# A nanobody against cystatin-B

## The starting interface

The starting design is a nanobody modelled against cystatin-B, a cysteine protease inhibitor, from the fish Sparus aurata. Every structure and binding outcome here is computed, not measured.

Target: MAASQLLSDISGRTTKYSEDKSVQTTKPKTMDGMPGGWSETSDADKETQWICDQVKSLVQGKTNKIYQEYRAVKYRSQVVAGFNYLFKVCVGGPSYIHVQVYQALPCHGGHLWLSGVQEDKTHDEPLEPISN

Starting nanobody: QVQLVESGGGLVQAGGSLRLSCAASGSIFGIFQMGWYRQAPGKQRELVAAIYLLGYIYYADSVKGRFTISRDNAKNTVYLQMNSLKPGDTAVYYCNLNLFAGLGVDQYWGQGTQVTVSS

Numbering is sequential along each chain, not by an antibody scheme.

The binder's CDR2 loop makes backbone hydrogen bonds with target K29 and M31, while binder Y52 and Y56 rest against target M31 and F83. In CDR3, F100 contacts target W50 and Q103, and L103 lies along the target's helix. CDR1 reaches target W50 through I31.

Substitutions are always in the binder, and each step modifies the running best and is compared with it.

## The loop edges and the target's helix

What happens with I28Y and G104Y? I28 has no steady target contact, and G104 grazes target H111. The variant comes out behind in the prediction. It has no reliable pose, so contacts cannot explain why.

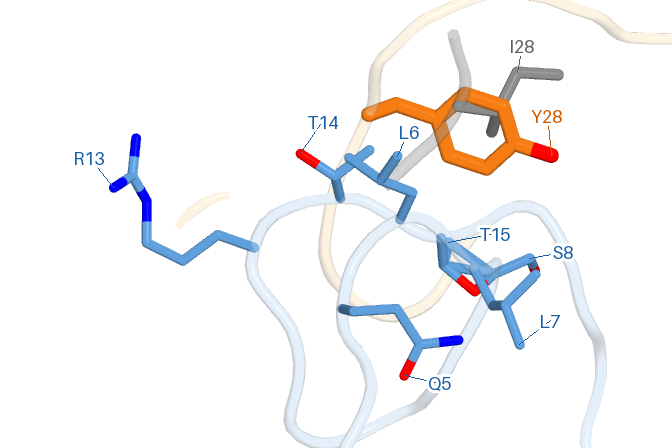
I28Y near target Q5, L6 and R13, with the old side chain gray, the new one orange and target residues blue. Here and below, any dashes link polar atoms that lie close in one sampled model; the text goes by what most predictions agree on, which may be fewer bonds.

How do G104L and D106Y fare? G104 again starts beside target H111, while D106 makes no lasting contact. The modelled interface deteriorates, and the placement becomes uncertain. A bulky residue at 104 may fit poorly, but neither step tests that alone.

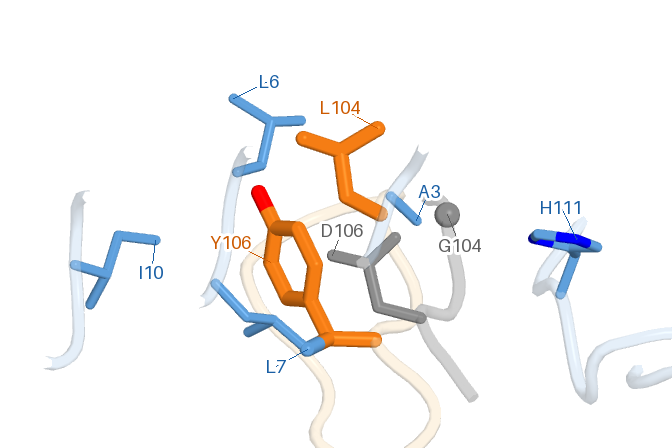
G104L and D106Y near target L6, L7 and H111.

What does L53S do? L53, in CDR2, leans on E47 and I51 of the target's helix. The variant ranks far higher and becomes the running best. S53 keeps the E47 contact, and the pose shifts: binder F29 replaces I31 against target W50, and binder F32 gains target F83 and Q103. CDR3 gives up some packing on target Q54 and G109. The smaller side chain probably lets the loops settle more closely.

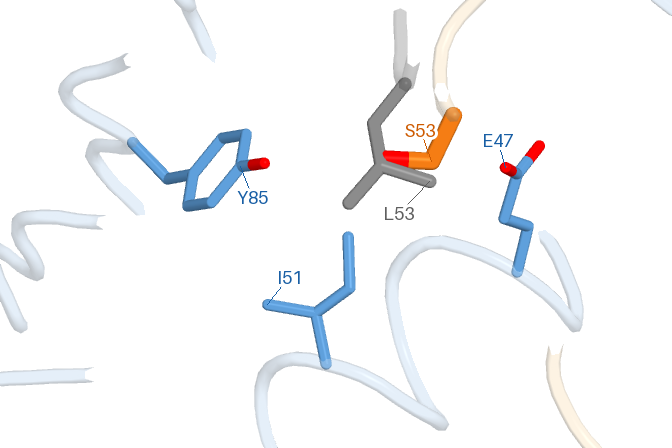
L53S with target E47, I51 and Y85, the old binder laid onto the new pose.

## The aromatic contacts

What follows from M34L with F100Y? M34 has no consistent target contact, while F100 now sits against target W50, I51 and Q103. The design ranks far lower. With no dependable pose, the two effects cannot be separated.

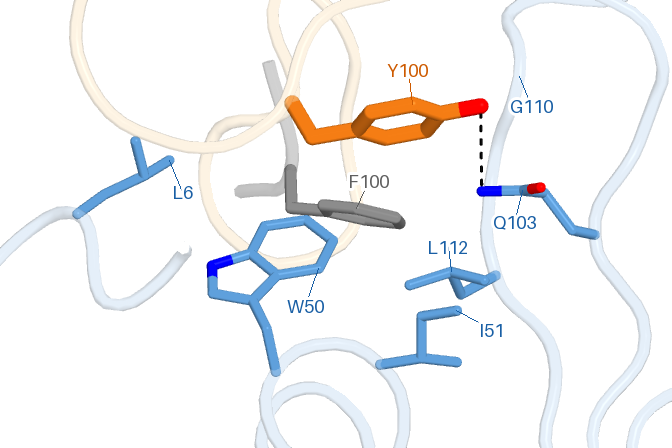
F100Y near target W50, I51 and Q103.

What if F100Y is paired with D106E? F100 starts from those same contacts, and D106 from none that persist. This pair comes out far behind in the prediction. In a different pose, Y100 touches target W50 and Q103 but not I51, and E106 finds no steady partner. The added hydroxyl makes no hydrogen bond to the target here, which may leave its burial uncompensated.

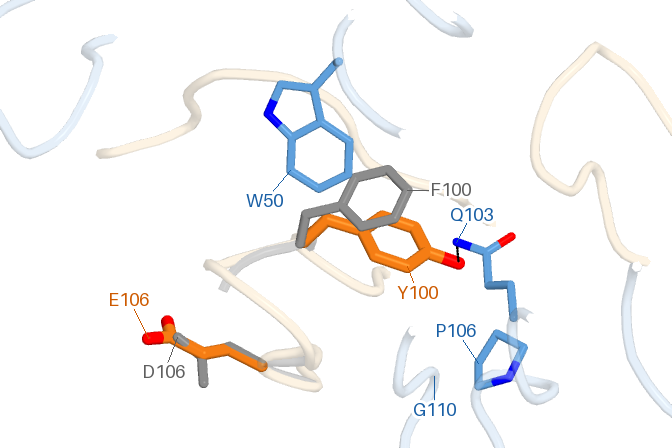
F100Y and D106E with target W50, Q103 and P106, the old binder laid onto the new pose.

How does CDR1 respond to F29V and F32Q? F29 rests on target W50, and F32 on target F83, Q103 and P106. The modelled interface deteriorates sharply, leaving no reliable pose. Polar glutamine may be a poor replacement for the ring at 32, though valine could also contribute.

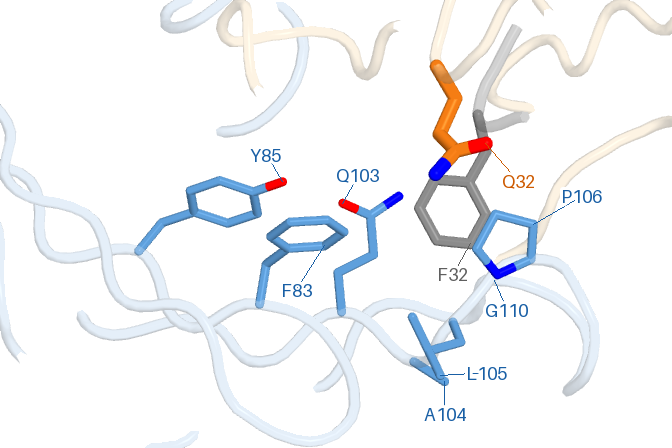
F32Q near target F83, Q103 and P106.

What about I57D with F100H? I57 touches target P28 and pairs its backbone with target K29 and M31, while F100 lies by target W50, I51 and Q103. The variant ranks far lower and cannot be placed confidently. Aspartate tends to disfavor strand pairing, and histidine offers less hydrophobic surface, so either could matter.

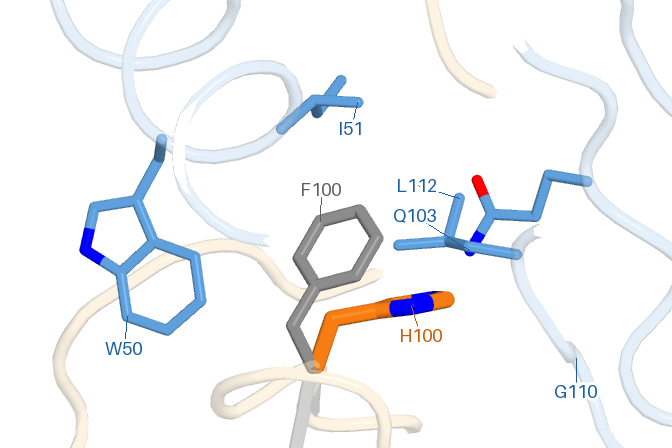
F100H near target W50, I51 and Q103.

Where do F32E and Y56S lead? F32 contacts target F83, Q103 and P106. Y56 covers target K29, M31, V79 and F83 and hydrogen-bonds to target S77. The design falls far behind in the prediction, without a settled pose. Removing both rings from this largely nonpolar surface is a plausible cause.

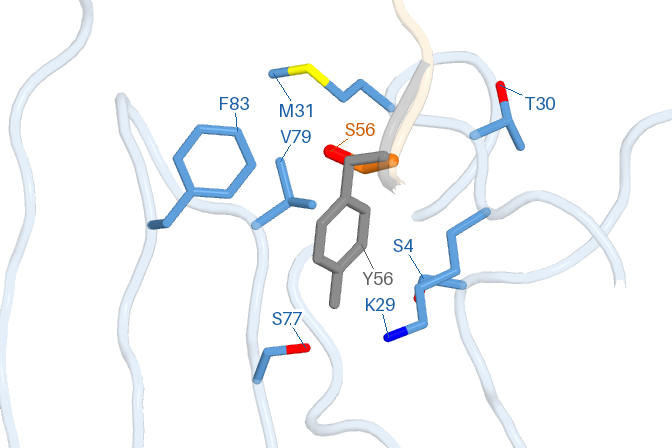
Y56S near target M31, S77, V79 and F83.

## Around the helix and the target's H111 loop

What does I51Y do alone? Binder I51, at the base of CDR2, has no steady target contact. The variant ranks far lower. No trustworthy pose emerges, and contacts offer no explanation.

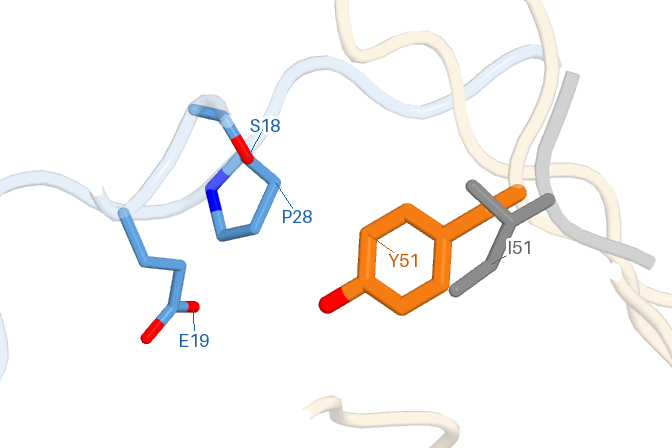
Binder I51Y near target S18, E19 and P28.

How does G102R fare? G102 brushes target Q54 and L112. The modelled interface deteriorates. R102 only grazes Q54, and the pose shifts. CDR3 gains hydrogen bonds to target G109 and H111, but binder L54 loses packing on target E47 and I51, and binder L103 leaves target L58. Those losses along the helix may outweigh the gains.

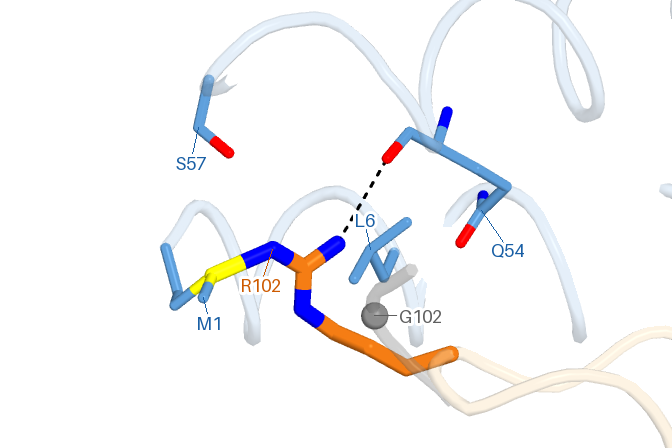
G102R near target Q54 and S57.

What comes of G30W with G102F? G30 lightly touches target W50, and G102 target Q54 and L112. The ranking is about the same, so the running best stays. W30 spreads over target K46, E47 and W50, while F102 merely brushes Q54. Binder F29 loses target W50, and binder S53 and L54 lose interactions with target E47, so the new packing seems only to replace the old.

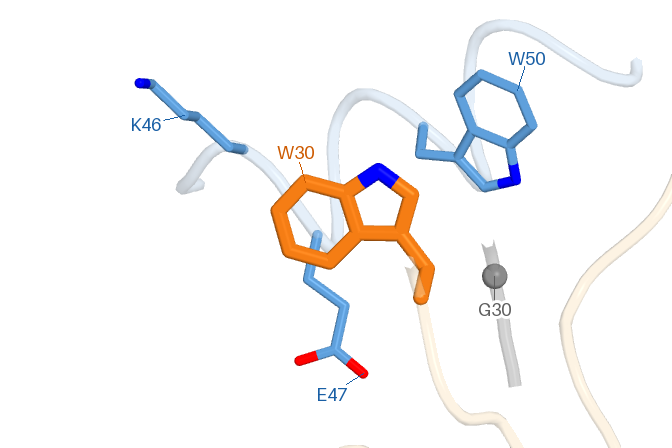
G30W with target K46, E47 and W50.

What happens when F29D accompanies F100Y? F29 touches target W50, and F100 target W50, I51 and Q103. The pair comes out ahead in the prediction and is carried forward. The pose shifts, and binder S53 loses target E47, but D29 stays against W50. Y100 keeps the old ring's contacts, adds target Q54 and L112, and hydrogen-bonds to target Q103. Since F100Y ranks far lower with other partners, its value likely depends on a pose that satisfies the hydroxyl.

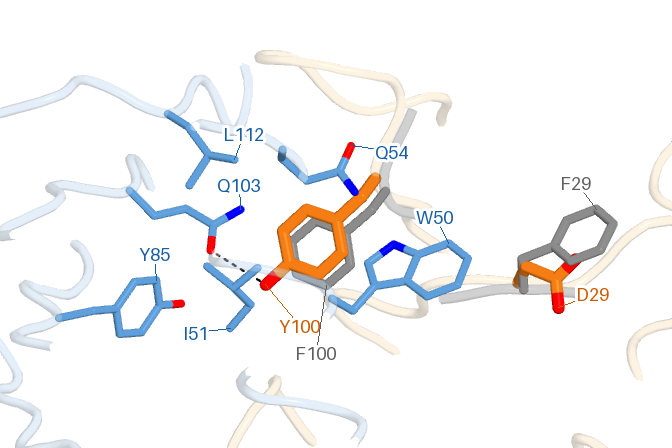
F29D and F100Y with target W50, Q54, Q103 and L112.

And I51Y together with G104T? Binder I51 still lacks a steady contact, and G104 skims target G110 and H111. The modelled interface improves, and both substitutions join the running best. Y51 has no steady contact either, and T104 only brushes target G109, G110 and H111. As the pose shifts, binder S53 regains target E47 and hydrogen-bonds to target Y85. The benefit is probably indirect and depends on context, given how I51Y fares alone in the earlier design.

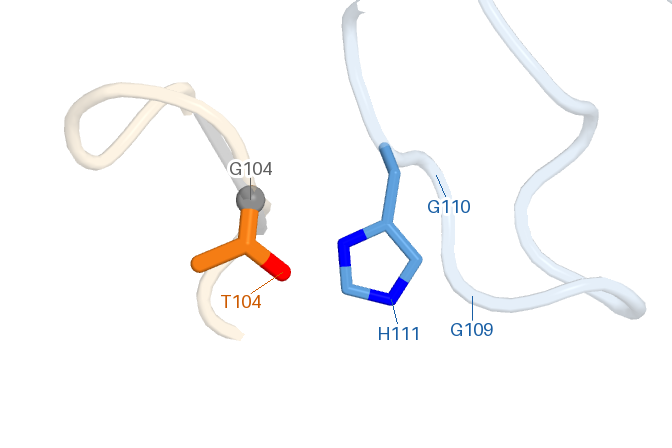
G104T beside target G109, G110 and H111.

## CDR2 and the surface around target P106

What do Y59D and N98S change? Y59 has no lasting contact, and N98 rests against target P106. The prediction is essentially level, and neither is kept. D59 grazes target S11 through T14, and S98 only brushes P106, whose backbone gains a hydrogen bond from binder Q107. These small changes may cancel.

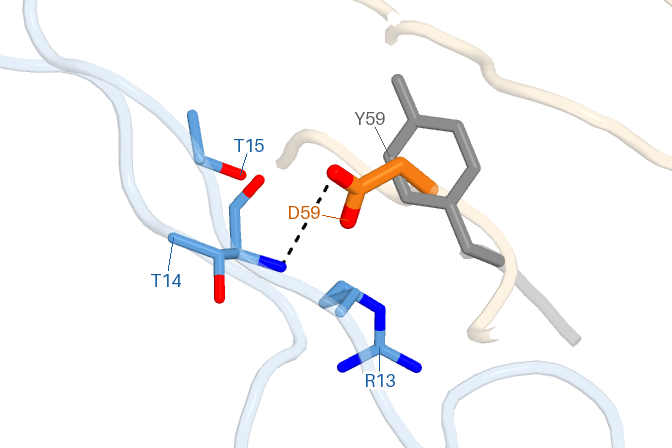
Y59D near target R13, T14 and T15.

How do Y52I and Y56S fare? Y52 lies against target M31, F83, L105 and P106, and Y56 spans target K29, M31, S77, V79 and F83. The variant ranks far lower. I52 retains only F83 and P106, and S56 only F83, losing the S77 hydrogen bond. The pose shifts, pulling binder F32 off target F83 and Q103. The smaller side chains probably cannot cover this broad surface.

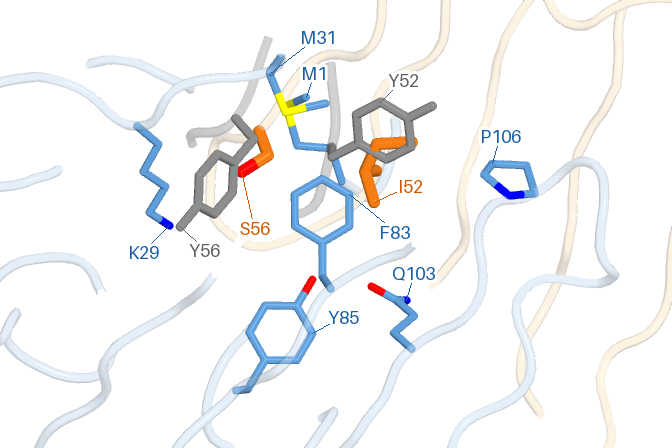
Y52I and Y56S with target K29, M31, F83 and P106.

## What the target favors

The best design overall carries F29D, I51Y, L53S, F100Y and G104T. It ranks far higher than the start, with a confidently predicted interface.

Final nanobody: QVQLVESGGGLVQAGGSLRLSCAASGSIDGIFQMGWYRQAPGKQRELVAAYYSLGYIYYADSVKGRFTISRDNAKNTVYLQMNSLKPGDTAVYYCNLNLYAGLTVDQYWGQGTQVTVSS

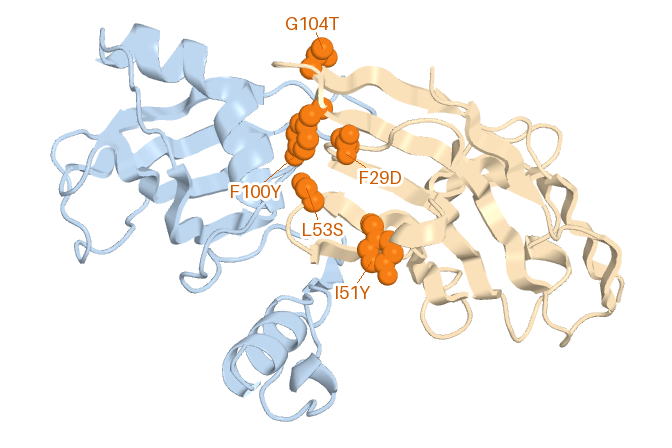
The final complex, with the target pale blue, the binder pale orange and side chains changed from the start as orange spheres.

The predictions favor aromatic rings at binder positions 32, 52 and 56, covering the surface around target M31, F83 and P106, although these rings are only tested in paired substitutions. Binder residues 54, 55 and 57 supply backbone hydrogen bonds along target K29 to M31, and binder L103 provides a nonpolar contact with target V55 and L58.

The clearest preference is for small, polar serine over leucine at binder 53, beside target E47 and Y85. Binder 100 suits an aromatic ring by target W50, with tyrosine favored alongside D29, where it hydrogen-bonds to target Q103. Binder Y51 and T104 are supported only together.

The predictions argue against shrinking or charging the central aromatic residues, against arginine at binder 102 and, more tentatively, against bulk at binder 104. Added contacts at the rim appear to bring little when they displace existing ones along the helix.